# Reading a minibinder's interface with a LytTR regulator

The binder covers a patch of beta strands and adjoining loops, where tyrosines and a leucine lie among charged and polar side chains. This surface belongs to a LytTR family transcriptional regulator from Hymenobacter.

Target sequence, possibly a single domain: MKATLPSSPSLPVRKTPARRLPSDQVPPSSPPLKRLLVKDQHKLFFIKVDDILYFEADGNYITLHTRQRTYLLYESLTQLEQRLDSSDFTRIHRSYLINLNYVEELEGYFNGEYLVKLTGGHTLKWTRFYRANAKDFLTKYQ

Starting minibinder, 93 residues: GVEEIARELIAFINDKLATGRYTPAFEDKMRYAAQALSMIVDAYQAGNAAQVQELIPLLERTLKKYNARIDTYTPAEQEMLRELRRRAARLFQ

Predicted complex (target, then binder):
Amino acid sequence: MKATLPSSPSLPVRKTPARRLPSDQVPPSSPPLKRLLVKDQHKLFFIKVDDILYFEADGNYITLHTRQRTYLLYESLTQLEQRLDSSDFTRIHRSYLINLNYVEELEGYFNGEYLVKLTGGHTLKWTRFYRANAKDFLTKYQ
Amino acid sequence: GVEEIARELIAFINDKLATGRYTPAFEDKMRYAAQALSMIVDAYQAGNAAQVQELIPLLERTLKKYNARIDTYTPAEQEMLRELRRRAARLFQ
């Protein structure tokens, strides 16, 4: 009879130390992710971030929109953004993080917003709250 | 409970995917739903009650979707889907 089951319960996630990285001792930054691991039932998919058109958040889960299919990832959009190359991915909406390399058109919209057209015909709103990111993007091409 | 409901829905969706009779766009939605359900199973097995709760709306939307099409399924499948809906309603109020 197996008697060694750890008695530790499913503990509440120990709050990772909020200050696990003191500001004056930040370790070298990790390189941006090139692939995301997605589990789908019994399969693991290694998704190249370069193939992702955009991420769409709903709570703490994210839909990865690729050219071939969609995938689901359990992660906040804010945390995911920090793991990606900010020169390639930017937040345009509280629910959208897009791959700038797939932007085909920006169309001016009401009140300092844009409609963003991505490869494959996806149209998303770039909201006013994130307008600084649009300026940063456009400045790169001037 | 929630794990068994999710596993039964996954099996149903995978059986339907295996027929090959659906458009690629609809198959993508079916795979997405099965993936979401499998995340519930994984979260439940890991004891992550918070994650299970956050994913329950996906389970509910999936049940609603397949029950809306219930007349397109075999009598055995209809009974299974009705039973899953009843079990889910008891769990979620």

All structures and shifts in binding here are computed from modelled interfaces, and none is measured. Each mutant is built on the template, the best design so far. Target residues are marked as such; all others are the binder's.

## Ala36 to Asp and Glu54 to Asn

Problem. Is it true that changing Ala36 to Asp and Glu54 to Asn leaves binding unaffected?

Solution. No, predicted binding drops sharply. Ala36 in helix 2 grazes target Leu72, while Glu54 in helix 3 hydrogen-bonds to target Asn60 and Tyr74. The mutant cannot be placed reliably. A charge beside leucine and a shorter reach at position 54 could both contribute.

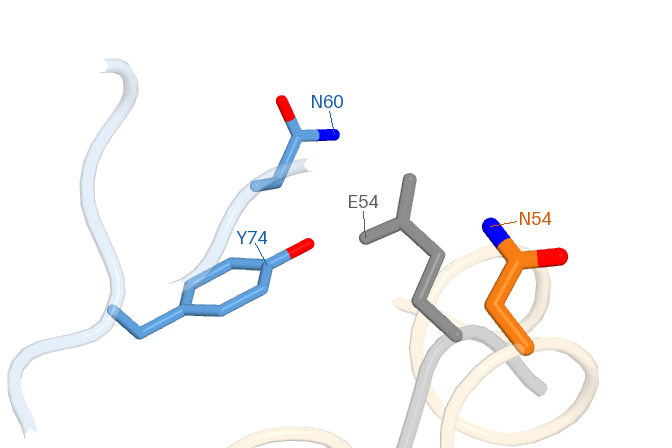
Glu54 to Asn, overlaid on the template's pose, with the old side chain gray, the new one orange, and target Asn60 and Tyr74 blue. Only one of the repeated predictions is pictured each time, with dashes for its possible hydrogen bonds; the text counts only contacts that most of the models share.

## Leu58 to Glu

Problem. Could Leu58 to Glu give the binder a tighter hold?

Solution. No, a much looser hold is predicted. Leu58 in helix 3 rests against target Tyr61, and with glutamate no convincing complex emerges. A carboxylate is probably a poor substitute for hydrocarbon against that ring.

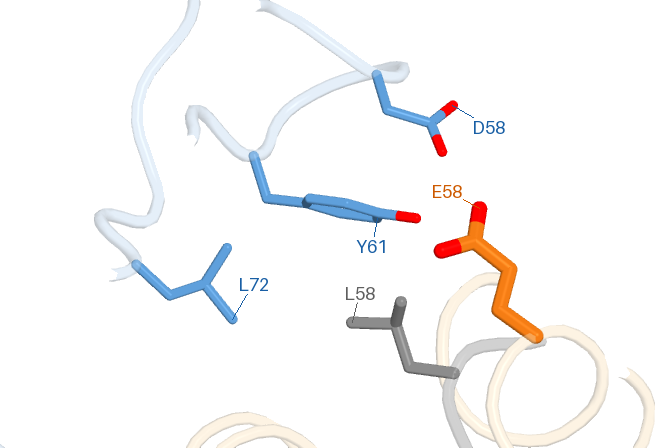
Leu58 to Glu, overlaid on the template's pose, with target Asp58, Tyr61 and Leu72.

## Asp28 to Glu

Problem. Does the Asp28 to Glu mutant bind less or more avidly than the template?

Solution. Less avidly, by prediction. This helix 2 position still touches target Arg69 and hydrogen-bonds to the backbone and side chain of target Thr70. However, Arg31 loses its packing with target Arg69, and Tyr32 with target Tyr71. The longer acid may preserve its own bonds at its neighbours' expense.

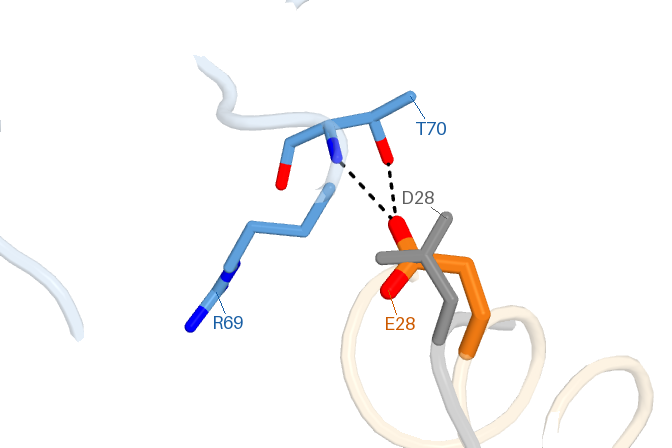
Asp28 to Glu, with target Arg69 and Thr70.

## Glu54 to Ile

Problem. What is the verdict on Glu54 to Ile?

Solution. Detrimental to predicted binding. Isoleucine lies against target Asn60 and Tyr74 but cannot hydrogen-bond to them as glutamate does, and Leu55 loses touch with target Tyr61. Nonpolar contact apparently does not repay these losses.

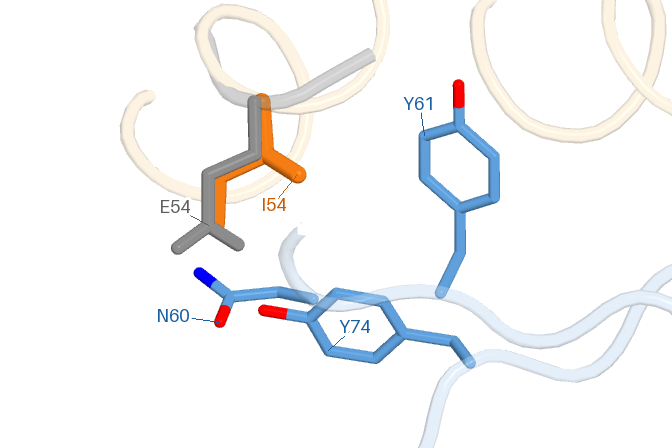
Glu54 to Ile, with target Asn60, Tyr61 and Tyr74.

## Asn14 to Arg

Problem. Predict the direction in which Asn14 to Arg shifts affinity.

Solution. Downward; computed affinity drops. Either residue hydrogen-bonds from helix 1 to Gln41 in a target loop. Met39 gains contact with target Leu73, but Arg31 no longer leans on target Arg69, nor Gln35 on target Tyr71. Accommodating the longer side chain may disturb how helix 2 sits.

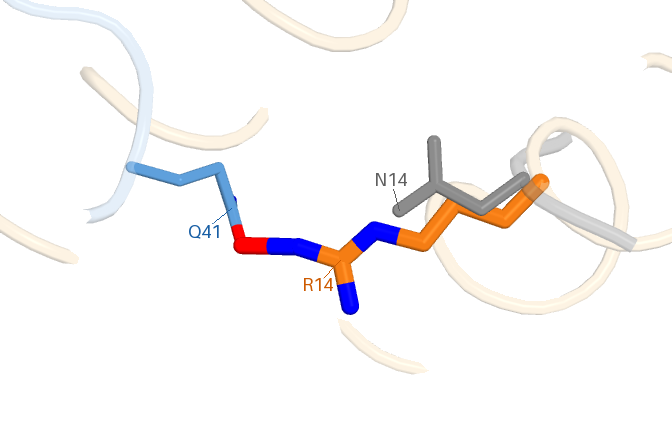
Asn14 to Arg, with target Gln41.

## Arg31 to Thr and Glu54 to Thr

Problem. How do Arg31 to Thr and Glu54 to Thr affect recognition of the target?

Solution. Predicted recognition looks essentially the same, so the template stays. Thr31 removes a positive charge near target Arg69, along with the packing there. Thr54 hydrogen-bonds to target Tyr61 instead of target Asn60 and Tyr74. The binder shifts, gaining packing with target Tyr61 and Leu72 and losing it with target Tyr71 and Tyr74. Gains and losses plausibly cancel.

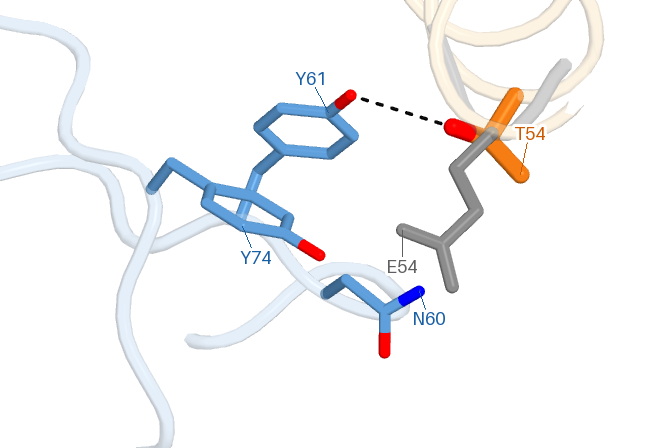
Glu54 to Thr, with target Asn60, Tyr61 and Tyr74.

## Gly47 to Tyr

Problem. Is it true that Gly47 to Tyr leaves binding unaffected?

Solution. No, modelled binding falls steeply. Gly47 lies in a loop with no lasting target contact, yet the mutant has no dependable placement. Contacts do not explain this; the turn between helices 2 and 3 may need glycine's backbone freedom.

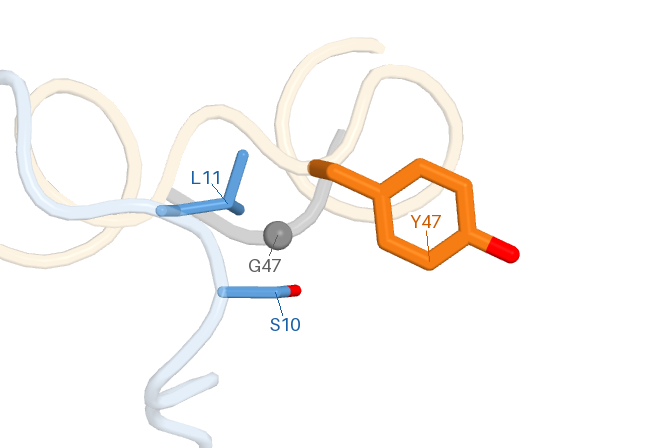
Gly47 to Tyr, with target Ser10 and Leu11.

## Tyr32 to Lys and Arg61 to Phe

Problem. Could Tyr32 to Lys with Arg61 to Phe tighten the hold?

Solution. No, a far looser hold is expected. Tyr32 in helix 2 hydrogen-bonds to target Thr63 and nestles against target Tyr71 and Leu72. Arg61 in helix 3 forms a salt bridge with target Asp58 and a hydrogen bond with target Tyr61. The mutant's position is uncertain, and losing either the tyrosine ring or the arginine charge could be responsible.

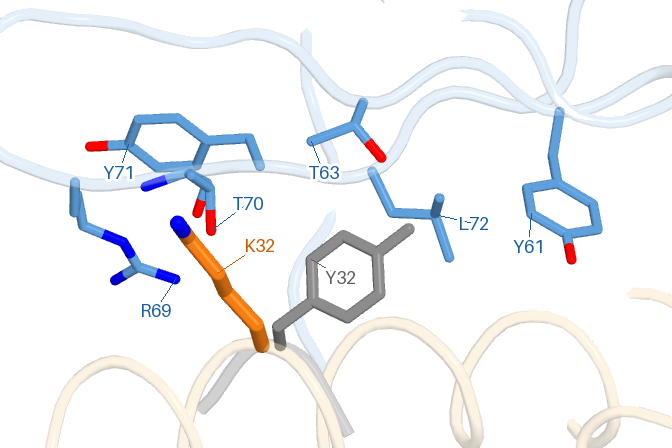
Tyr32 to Lys, overlaid on the template's pose, with target Thr63, Tyr71 and Leu72.

## Tyr32 to Gln and Met39 to Tyr

Problem. With Tyr32 to Gln and Met39 to Tyr, does the mutant bind less or more avidly?

Solution. Less avidly, in the model. Gln32 keeps target Leu72 and hydrogen-bonds to target Thr70, but leaves target Thr63 and Tyr71. Tyr39, further along helix 2, retains methionine's packing with target Leu72 and Tyr74 and bonds to that leucine's backbone. The binder shifts and sheds other contacts, including Glu54's bond to target Asn60. The new bonds seem insufficient compensation.

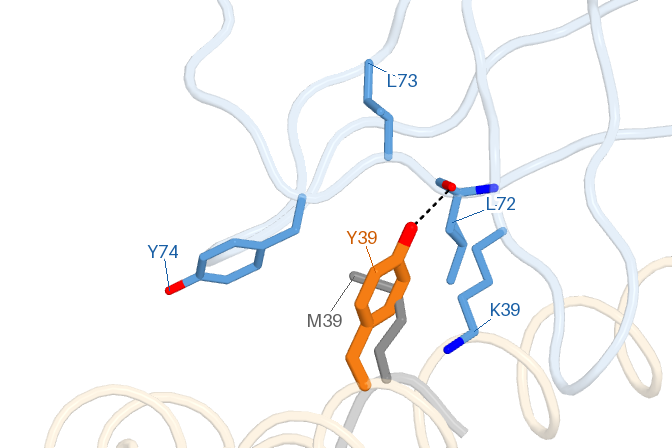
Met39 to Tyr, with target Lys39, Leu72, Leu73 and Tyr74.

## Arg31 to Glu and Tyr32 to Lys

Problem. What is the verdict on Arg31 to Glu with Tyr32 to Lys?

Solution. Strongly detrimental, by prediction. Glu31 might in principle attract target Arg69, but no credible complex forms. Both mutants carrying Lys32 fare badly, suggesting that lysine cannot replace the ring against the target's strands, though neither isolates that change.

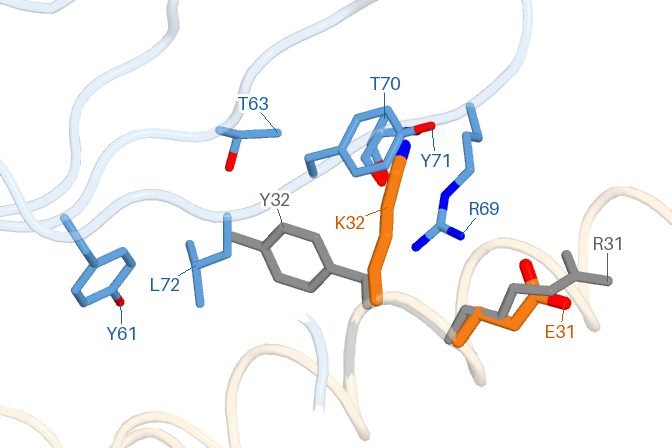
Arg31 to Glu and Tyr32 to Lys, overlaid on the template's pose, with target Thr63, Arg69, Tyr71 and Leu72.

## Leu58 to Met

Problem. Predict which way Leu58 to Met shifts affinity.

Solution. Neither way; computed affinity is about unchanged, and the template stays. Methionine keeps target Tyr61 and also reaches target Leu72. Met39 moves from target Tyr74 to target Tyr61, which loses its hydrogen bond with Arg61. Unlike glutamate, another hydrophobic side chain appears acceptable here.

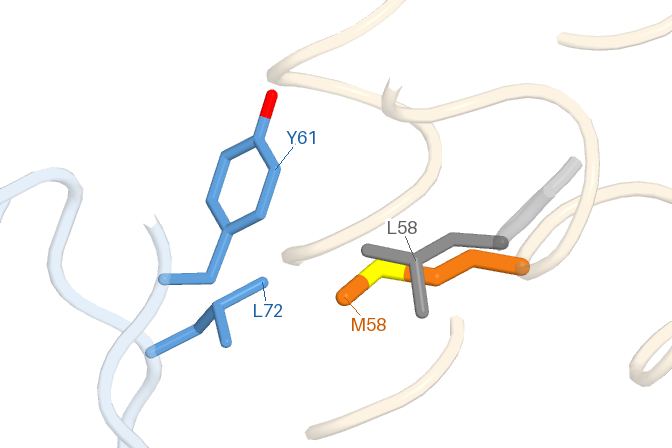
Leu58 to Met, with target Tyr61 and Leu72.

## Asp28 to Pro

Problem. What does Asp28 to Pro do to recognition?

Solution. Predicted recognition suffers. Proline cannot supply aspartate's hydrogen bonds to target Thr70, and both it and Arg31 are out of touch with target Arg69. Leu58 gains target Leu72, but this end of helix 2 seems to lose its anchor.

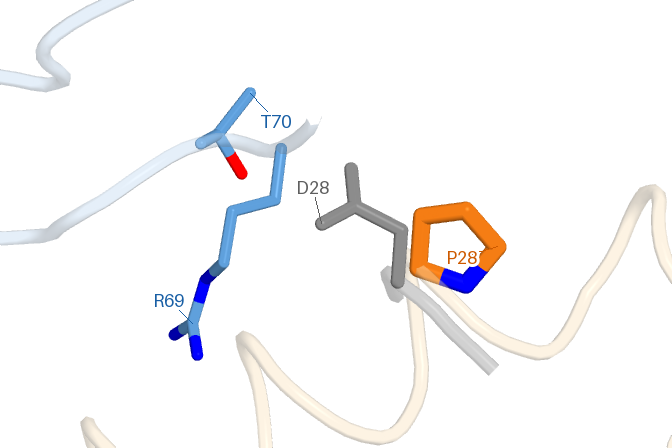
Asp28 to Pro, with target Arg69 and Thr70.

## Ile40 to Met

Problem. Is it true that Ile40 to Met leaves binding unaffected?

Solution. No, predicted binding rises greatly, and this mutant becomes the template. Neither side chain at this helix 2 position steadily touches the target. Elsewhere, Met39 gains packing and Gln51 a hydrogen bond with target Tyr61, while Arg61's bond to that tyrosine and some packing by Arg31 and Glu54 disappear. The effect looks indirect: unbranched methionine may let the helices settle differently.

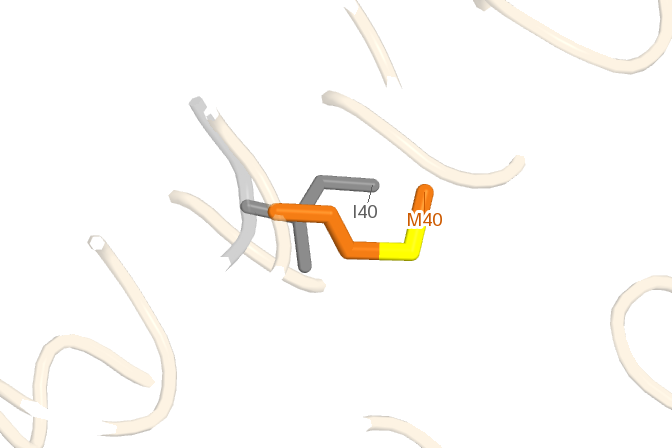
Ile40 to Met, with no target residue near enough to draw.

## Leu55 to Phe

Problem. Could Leu55 to Phe give the new template a tighter hold?

Solution. No, the modelled hold is looser. Phenylalanine in helix 3 meets target Tyr61 as leucine does, but Met39 and Gln51 lose their new contacts with it. Although Arg31 and Glu54 regain packing, the larger ring probably crowds the group around that tyrosine.

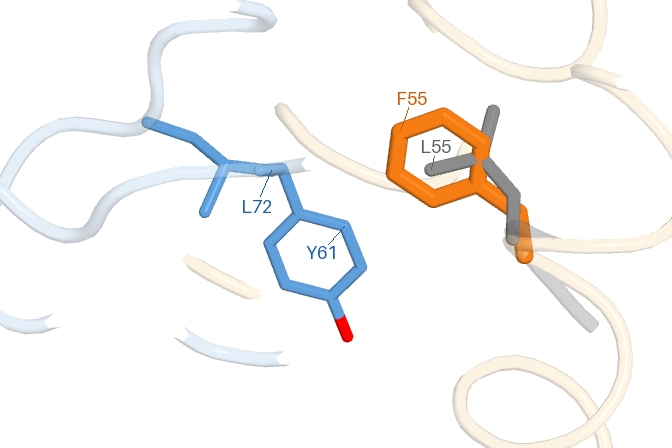
Leu55 to Phe, with target Tyr61 and Leu72.

## Asp28 to Tyr and Arg61 to Ile

Problem. Does combining Asp28 to Tyr with Arg61 to Ile make binding less or more avid?

Solution. Far less avid, by prediction. The changes remove the carboxylate that bonds to target Thr70 and the charge that pairs with target Asp58, and no trustworthy arrangement results. Either polar anchor, or both, may matter.

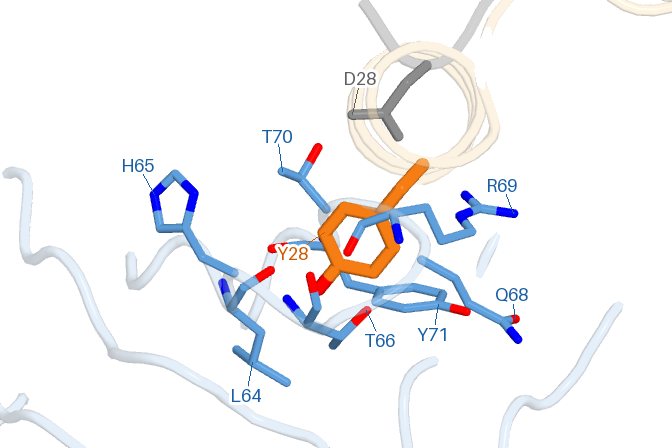
Asp28 to Tyr, overlaid on the template's pose, with target Arg69, Thr70 and their neighbours.

## Met39 to Phe and Leu58 to Gln

Problem. What is the verdict on Met39 to Phe with Leu58 to Gln?

Solution. Highly detrimental to computed binding. In the template, both residues touch target Tyr61 and Leu72. Phe39 keeps these partners but loses target Tyr74, while Gln58 makes no stable contact. This echoes the result for glutamate at position 58, although phenylalanine may share the blame.

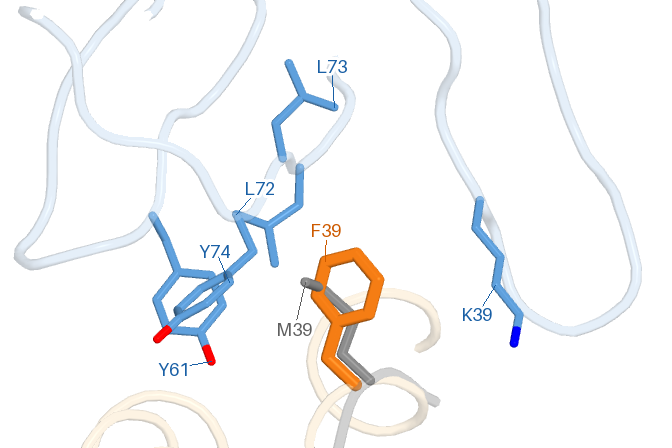
Met39 to Phe, with target Tyr61, Leu72 and Tyr74.

## Glu54 to Lys and Arg61 to Asn

Problem. Predict how Glu54 to Lys with Arg61 to Asn shifts affinity.

Solution. Downward; expected affinity drops a long way. Lys54 gives up the hydrogen bond to target Asn60 and only brushes target Tyr61. Short, neutral Asn61 loses the salt bridge to target Asp58. The two polar losses on helix 3 offer a likely explanation, but their shares are unknown.

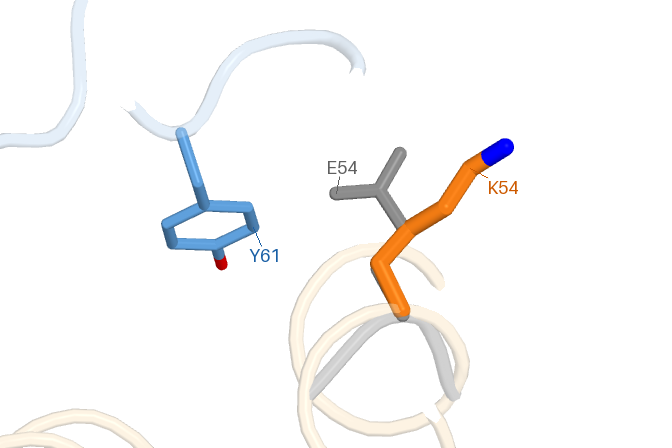
Glu54 to Lys, with target Tyr61 and the template overlaid on the mutant's pose.

## Pro57 to Asp and Leu81 to Phe

Problem. How do Pro57 to Asp and Leu81 to Phe affect recognition?

Solution. Predicted recognition improves, and both changes enter the template. Neither position holds a target contact before or after, though Glu54 gains a hydrogen bond to target Tyr61. Replacing proline may relax helix 3, and phenylalanine in helix 4 may improve internal packing; neither can be credited alone.

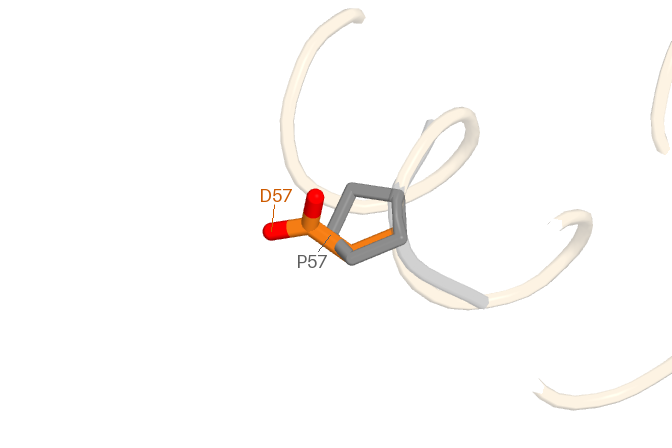
Pro57 to Asp, with no target residue near enough to draw.

## What the target wants from a binder

The best design carries Ile40 to Met, Pro57 to Asp and Leu81 to Phe. Its interface is confidently modelled, and its predicted binding is far better than the starting design's.

Final sequence: GVEEIARELIAFINDKLATGRYTPAFEDKMRYAAQALSMMVDAYQAGNAAQVQELIDLLERTLKKYNARIDTYTPAEQEMFRELRRRAARLFQ

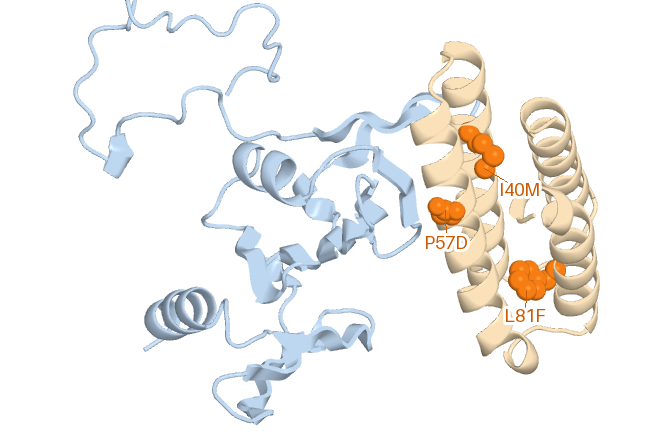
The final complex, with the target pale blue, the binder pale orange and the changed side chains as orange spheres.

The predictions favor a hydrophobic centre over target Tyr61 and Leu72: tyrosine at binder position 32, methionine at 39, leucine at 55, and leucine or methionine at 58. Around it they favor polar side chains of suitable reach: Asn14 for target Gln41, Asp28 for target Thr70, a hydrogen-bonding residue such as Glu54 for target Asn60 and Tyr61, and Arg61 for target Asp58. Support for positions 32, 39 and 61 comes only from paired changes. Gln35 and Ser38 bond to the target's backbone and Asp42 pairs with target Lys39, but these three remain untested.

The predictions disfavor polar residues at 58, lysine at 32, extra bulk at 14, 28 or 55, proline at 28, and tyrosine in place of the loop's Gly47. Their gains come from positions without direct target contact, so they favor keeping the contact chemistry while adjusting the helices that present it.